Scientist: The target is a RelE/ParE family toxin of a type II toxin-antitoxin system, from unclassified Actinomycetota, possibly just one domain.

Target sequence: MEFTATPEFLEVYTILDDPTAECVDRAIRRVLVQPDSAWARQNRVVGELGSSWLIALRCHGHDLALYWRQVEAESVELLLLLRQ

Starting 88-residue minibinder: ESREEELLRAIRKFLKERLKEPESENFKITIKEVDDDYYEINIEDPDGNEAILSVGKDESDDDILNNVLKAILLMFYLSDYLEEEENQ

Predicted structure:
Amino acid sequence: MEFTATPEFLEVYTILDDPTAECVDRAIRRVLVQPDSAWARQNRVVGELGSSWLIALRCHGHDLALYWRQVEAESVELLLLLRQ
Amino acid sequence: ESREEELLRAIRKFLKERLKEPESENFKITIKEVDDDYYEINIEDPDGNEAILSVGKDESDDDILNNVLKAILLMFYLSDYLEEEENQ
């Protein structure tokens, strides 16, 4: 499974502290290993260009959201990482 | 009143506080029990975009409300993202 990341995703990801980045890395890996799993697809947003997926994360007391979509059968795009 | 009705009322109040009145009223929100463990929350904007959330019945109201907000923010992000792609 290959992946790309948007500039918006990377702006947030690159400023994370190490423990939070590791937490996000585990979530990304779960998506890449099993993109069809119920966990990876727990929340869906449907628009004109198809489905995007939202995963709520709790990393060391921080609330985050990982937003992703399937681009091709073997390719995923990491759309946004939201920290609250 | 059912749990679904309580939750719907909480979501409406939360969105009214976060999104300003006109935008909060523009979403169609439905909640249904899927099975013994989950609710499904469907949120539809005026453009026909949908967010379909699977939430556990034992999740706190705060966690559920935050997930609803995250889904709505993704709906807004995707609208802006698609506009930028078309302009480039």

Where is the site?

Colleague: Mostly on the target's strands. The binder's third strand pairs with target Gln42, Arg44 and Val46 through backbone hydrogen bonds, while its third helix covers target Val45, Leu54, Tyr67 and Leu80. All structures and binding effects here are computed, not measured.

Scientist: Would L53R with K70Y bind better or worse than the starting design?

Colleague: Worse, by prediction, with no reliable pose. Binder Leu53, on the pairing strand, rests against target Asn43. Binder Lys70, on the third helix, lies across target Leu54 and Ala65 and makes a backbone hydrogen bond with target Tyr67. A new charge or a rigid ring could disrupt either fit.

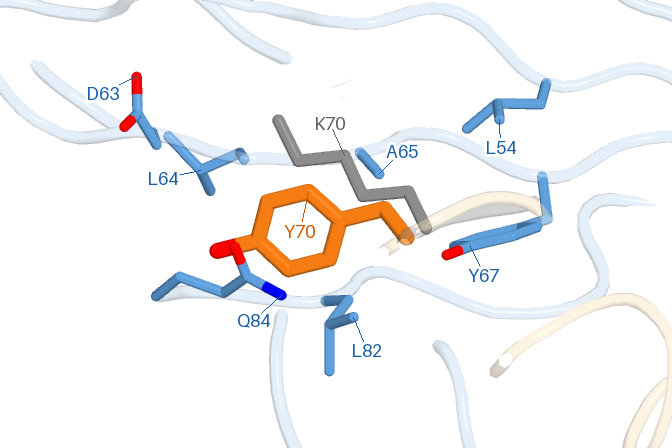
K70Y laid onto the earlier pose near target Leu54, Ala65 and Tyr67, with the old side chain gray, the new orange and target residues blue. The close-ups each come from a single predicted structure, whose polar contacts are dashed; the text goes by what most predictions agree on, which may be fewer bonds.

Scientist: Does L53I with D63Q improve binding?

Colleague: No, predicted binding weakens, and the pose is uncertain. Isoleucine branches closer to the backbone, perhaps fitting target Asn43 less well, while glutamine lacks the charge for binder Asp63's salt bridge to target Arg58.

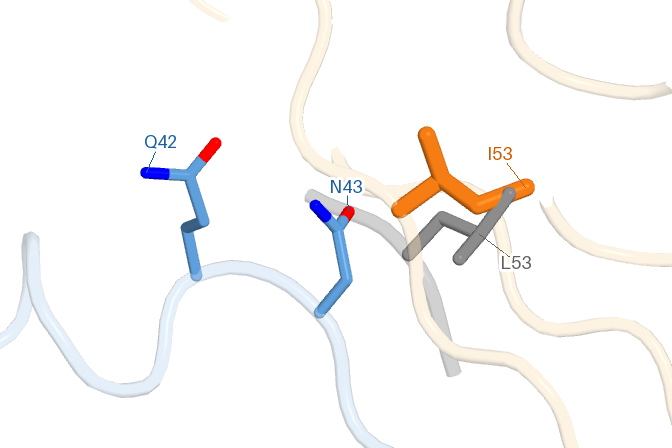
L53I beside target Gln42 and Asn43.

Scientist: Is N49Y with L74S an upgrade?

Colleague: No, a predicted downgrade, without a dependable pose. Binder Asn49, on the strand, only skims the target, but binder Leu74, on the helix, covers target Val45 and Tyr67. Small, polar serine probably leaves that hydrophobic patch unfilled, though the tyrosine may also contribute.

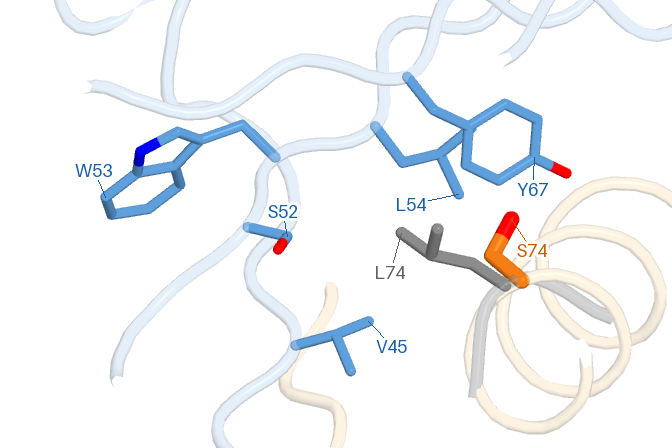
L74S laid onto the earlier pose near target Val45 and Tyr67.

Scientist: Would A51L with L69F bind better or worse?

Colleague: Worse, the predictions say, with no clear placement. Binder Ala51 just grazes target Arg44 and Val45, and binder Leu69, on the helix, makes no lasting target contact. The larger side chains might crowd the interface or the binder's own core.

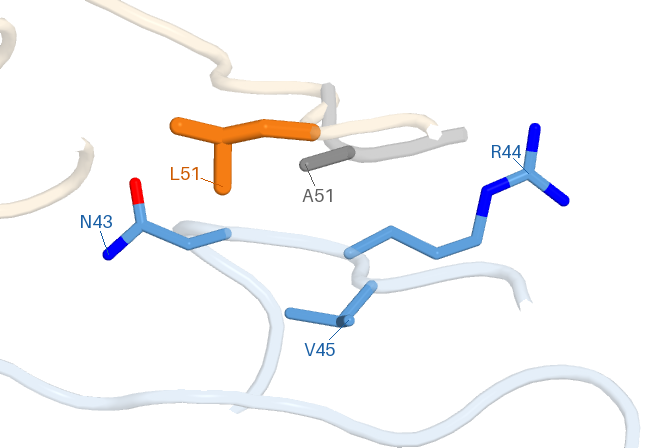
A51L near target Asn43, Arg44 and Val45.

Scientist: Does L73M improve binding?

Colleague: No, it's predicted to be roughly neutral. Binder Leu73 brushes target Tyr67, Leu82 and Gln84, and methionine keeps no consistent contact, so little seems at stake. The starting design remains the current lead.

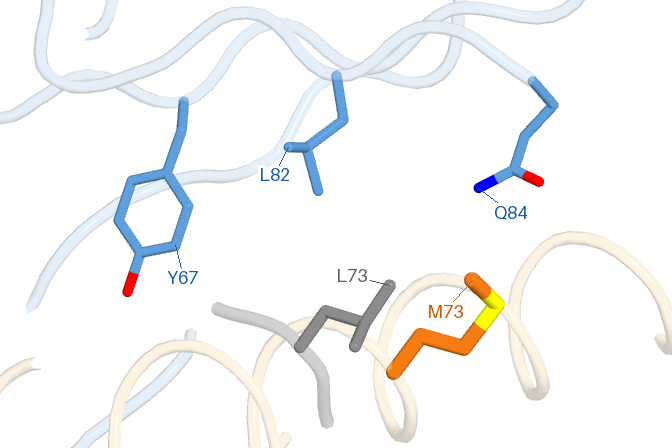
L73M near target Tyr67, Leu82 and Gln84.

Scientist: Is Y77I with Y81H an upgrade?

Colleague: No, a computed downgrade, and the pose is unreliable. Further along the helix, binder Tyr77 leans on target Leu80, while binder Tyr81 hardly reaches target Thr6. Losing the broad ring at 77 is a plausible cause, but it isn't isolated.

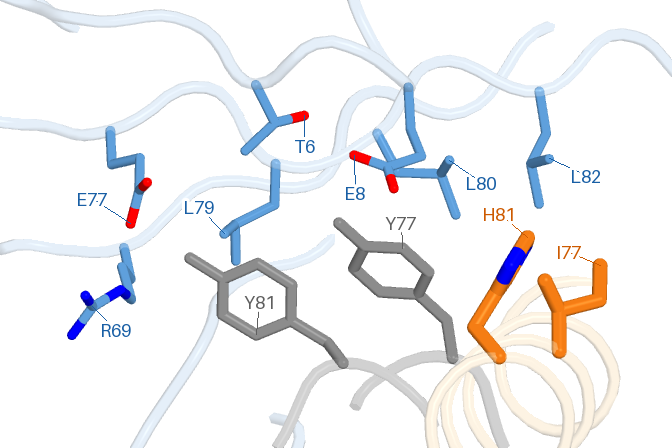
Y77I and Y81H near target Thr6, Glu8 and Leu80.

Scientist: Would E50V with L74F bind better or worse?

Colleague: Better, by prediction, and this becomes the current lead. Binder Phe74 keeps leucine's contacts with target Val45 and Tyr67 and adds target Ser52 and Leu79, so the ring seems to fill the patch more fully. Binder Leu73 now meets target Leu82. Binder Val50 retains glutamate's backbone bond to target Val46, and valine suits strands, so either substitution may help.

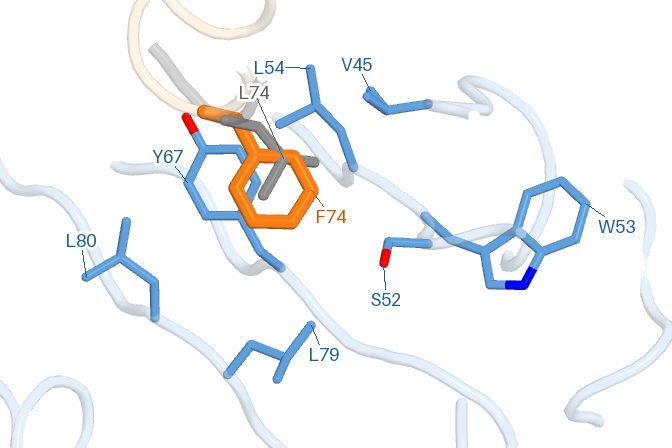
L74F among target Val45, Ser52, Tyr67 and Leu79.

Scientist: Does I52W with F74W improve binding?

Colleague: No, modelled binding drops, and the binder sits differently. Binder Ile52 pairs with and rests against target Arg44, whereas tryptophan there pairs with target Arg58 and meets target Trp39 and Leu57. Binder Trp74 moves to target Ala56, Asp63, Leu64 and Gln84. The original arrangement may lack room for both bulky rings.

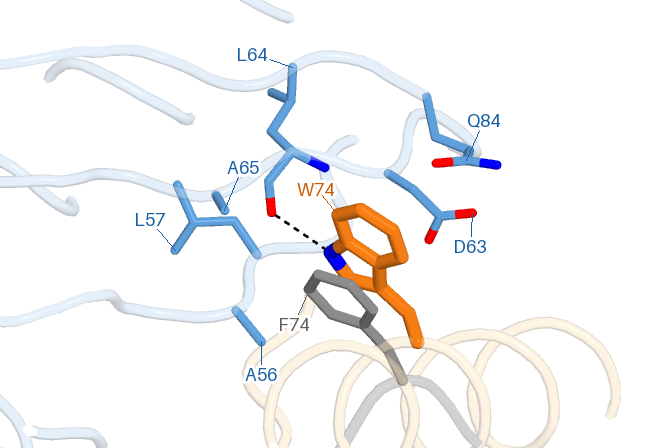
F74W near target Ala56, Asp63, Leu64 and Gln84, with the old binder laid onto the new pose.

Scientist: Is N67F an upgrade?

Colleague: No, a predicted downgrade. Binder Asn67, on the helix, only grazes target Leu54 and Ala56. Phenylalanine presses against both and target Asn43, and binder Asn49 gains target Gly47, but binder Lys70 loses target Leu54 and Ala65. The ring apparently displaces a more useful neighbor.

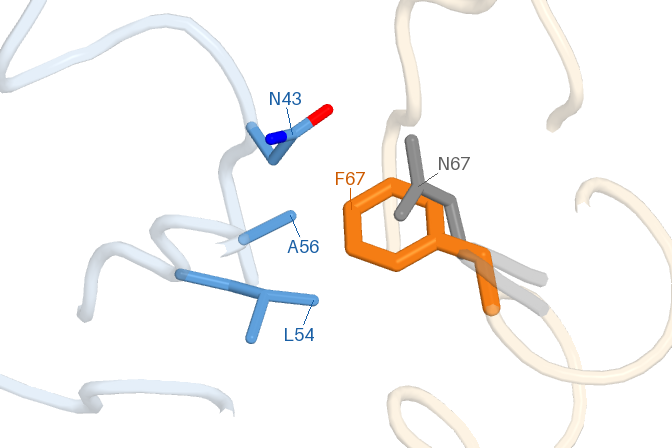
N67F against target Asn43, Leu54 and Ala56.

Scientist: Would M75L with L78V bind better or worse?

Colleague: Worse, as computed. Both binder helix positions lightly touch target Val45. Leucine at 75 still does, shorter valine at 78 doesn't, and binder Ile52's side chain loses target Arg44. The fit may loosen beyond the substituted positions.

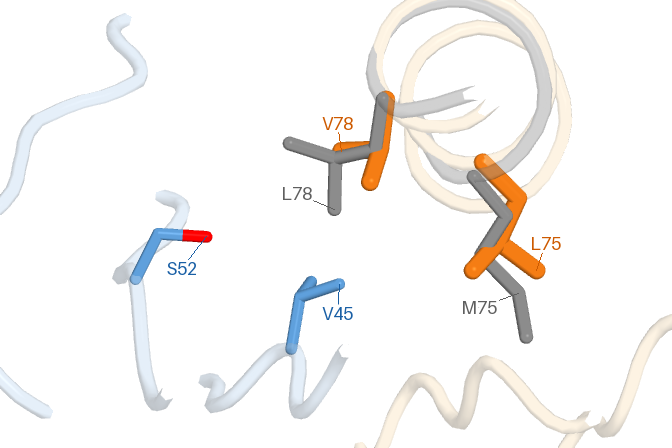
M75L and L78V near target Val45 and Ser52.

Scientist: Does E59K with F74R improve binding?

Colleague: No, predicted binding falls sharply, with no credible pose. Binder Glu59 sits in a loop without regular target contact. Arginine at 74 brings a charge to the largely hydrophobic patch around target Val45, Tyr67 and Leu79, making it the likelier cause.

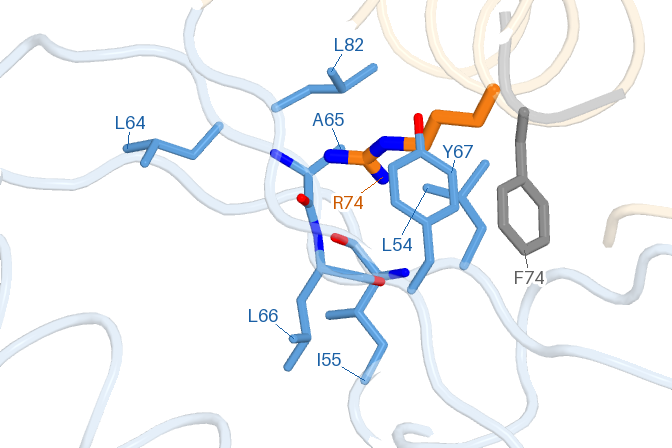
F74R laid onto the earlier pose near target Leu54, Ala65 and Tyr67.

Scientist: Is E23G with K70Q an upgrade?

Colleague: No, a modelled downgrade. In the current lead, binder Lys70 forms a salt bridge with target Asp63. Glutamine hydrogen-bonds to target Gln84 but loses that bridge and the contact with target Leu54, and binder Leu73 and Tyr77 lose interactions too. Lysine's length and charge probably matter, although glycine at 23, off the interface, could destabilize the binder's second helix.

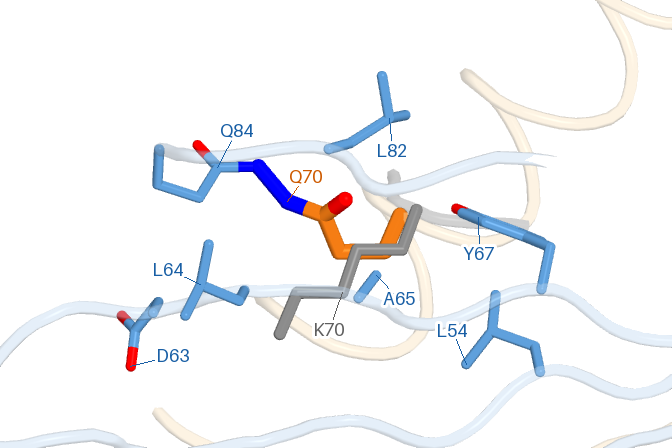
K70Q among target Leu54, Asp63 and Gln84.

Scientist: Would Y77W bind better or worse?

Colleague: Better, by prediction, so it joins the current lead. Binder Tyr77 touches target Glu8 and Leu80 and hydrogen-bonds to target Leu79's backbone. Tryptophan gives up that bond but lies against all of these residues, suggesting that broader ring coverage is worth more here.

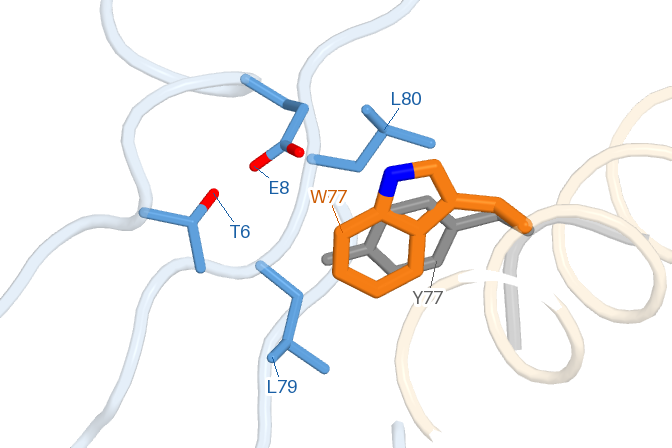
Y77W against target Glu8, Leu79 and Leu80.

Scientist: Does N49L improve binding?

Colleague: No, the predicted effect is about neutral, so it isn't kept. Like asparagine, the binder's new leucine merely skims target Val46 and Gly47, probably burying little. Binder Leu82 also slips off target Glu48.

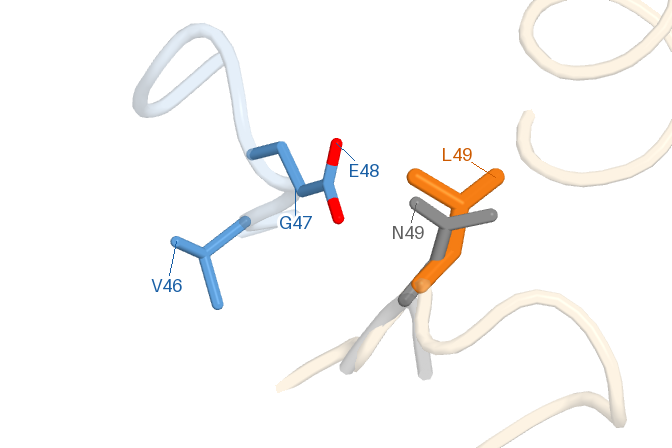
N49L near target Val46, Gly47 and Glu48.

Scientist: Is V50T with L78I an upgrade?

Colleague: No, a computed downgrade that the contacts don't explain. Binder Thr50 keeps the backbone bond to target Val46, and binder Ile78 meets target Leu49, as Leu78 does in the current lead. Isoleucine's weaker preference for helices is one possibility.

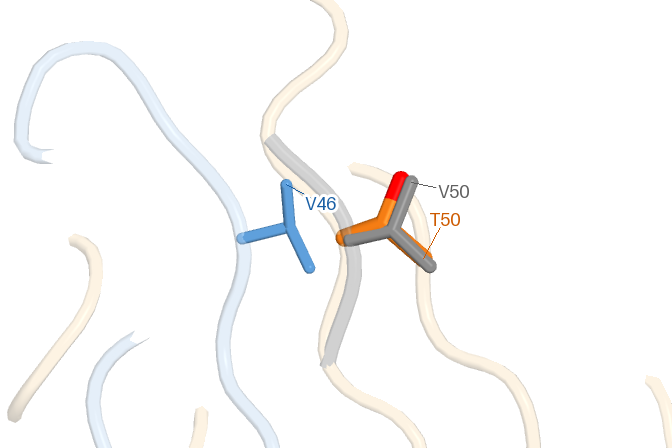
V50T beside target Val46.

Scientist: Would I52M with L78F bind better or worse?

Colleague: Far worse, by prediction, with no trustworthy pose. Methionine replaces the strand-favoring binder isoleucine against target Arg44, and phenylalanine may be too bulky beside target Leu49. Their effects can't be separated.

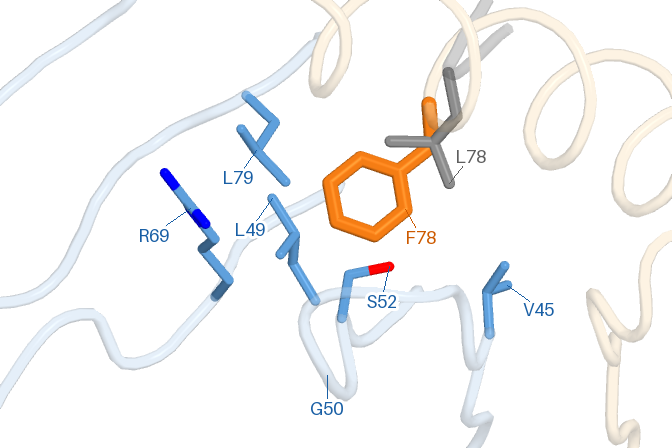
L78F near target Val45, Leu49 and Leu79.

Scientist: Does L53V with W77Y improve binding?

Colleague: No, predicted binding is much weaker, and the pose is uncertain. Tyrosine undoes the gain against target Leu79 and Leu80. Earlier leads dock with tyrosine there, though, so shortening binder Leu53 beside target Asn43 probably adds to the loss.

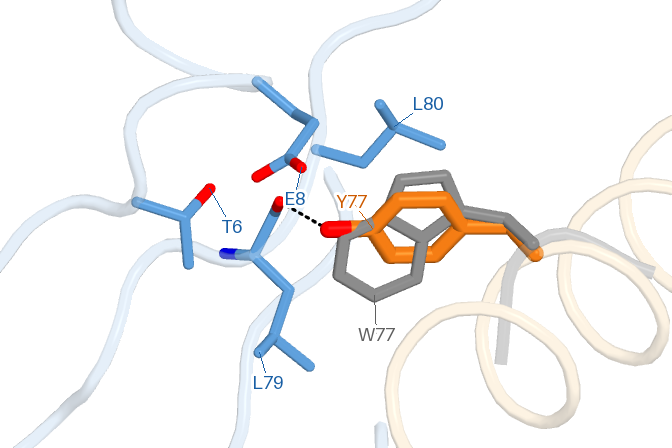
W77Y near target Glu8, Leu79 and Leu80.

Scientist: Is A51S with L82V an upgrade?

Colleague: No, a predicted downgrade. Binder Ser51 grazes target Arg44 and Val45 just as alanine does. At the helix's far end, binder Leu82 reaches target Glu48 and Leu49, but valine keeps only Glu48. That lost hydrophobic contact may be the cost.

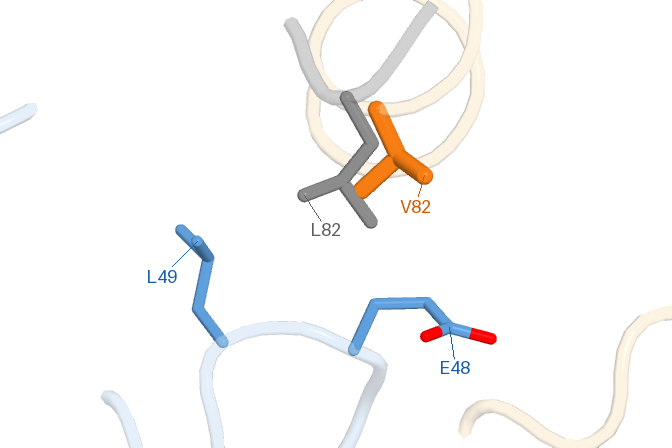
L82V near target Glu48 and Leu49.

Scientist: Would N66S with Y81K bind better or worse?

Colleague: Better, by prediction, making this the current lead. Binder Asn66 scarcely meets target Gln84, whereas serine hydrogen-bonds to it and to target Asp63. Binder Lys81 trades tyrosine's contact with target Leu49 for a salt bridge to target Glu8, and binder Lys70 gains target Ala56. Polar partners seem to suit both ends of the helix, though neither substitution earns the credit alone.

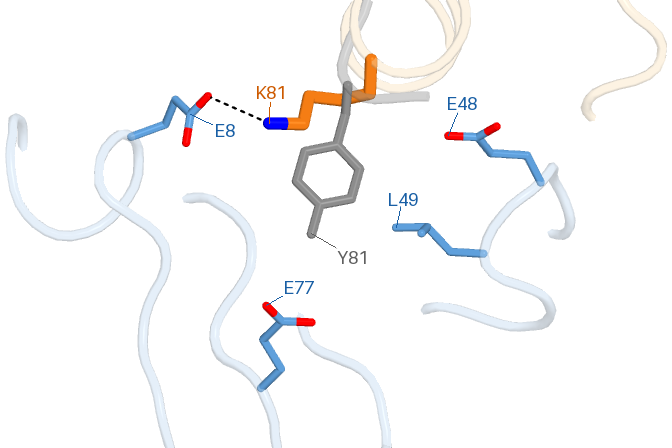
Y81K near target Glu8, Glu48 and Leu49.

Scientist: Which design is best overall?

Colleague: That one, carrying E50V, N66S, L74F, Y77W and Y81K. It is predicted to bind far better than the start, with a confidently modelled interface.

Final sequence: ESREEELLRAIRKFLKERLKEPESENFKITIKEVDDDYYEINIEDPDGNVAILSVGKDESDDDILSNVLKAILFMFWLSDKLEEEENQ

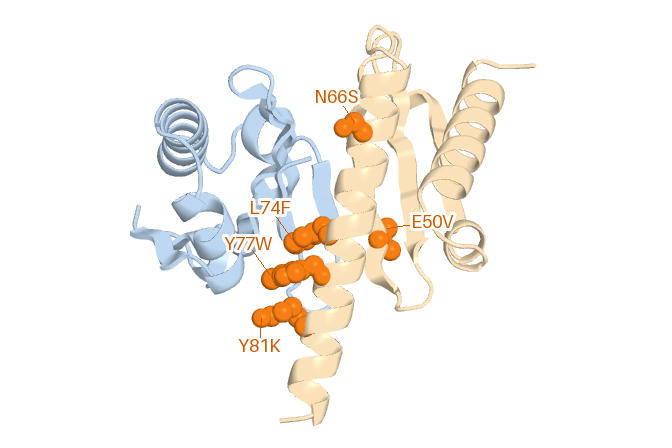
The whole final complex, target pale blue and binder pale orange, with side chains that differ from the start as orange spheres.

Scientist: So what does this target want from a binder?

Colleague: The predictions favor a paired strand beside a helix with a hydrophobic middle and polar ends. On the strand, binder Val50, Ile52 and Ser54 make backbone bonds to target Val46, Arg44 and Gln42, while binder Leu53 covers target Asn43.

On the helix, they favor phenylalanine at 74 over target Val45 and Tyr67, tryptophan at 77 against target Leu79 and Leu80, and leucines at 78 and 82 by the target loop containing Glu48 and Leu49. Around these, binder Ser66 supplies hydrogen bonds, and binder Lys70 and Lys81 offer positive charges to target Asp63 and Glu8.

They disfavor a ring at binder position 67. Designs that put serine, arginine or tryptophan at 74, or replace binder Ile52, Leu53, Lys70, Leu78 or Leu82, also fare worse in the predictions, although those substitutions come in pairs, so each warning is tentative.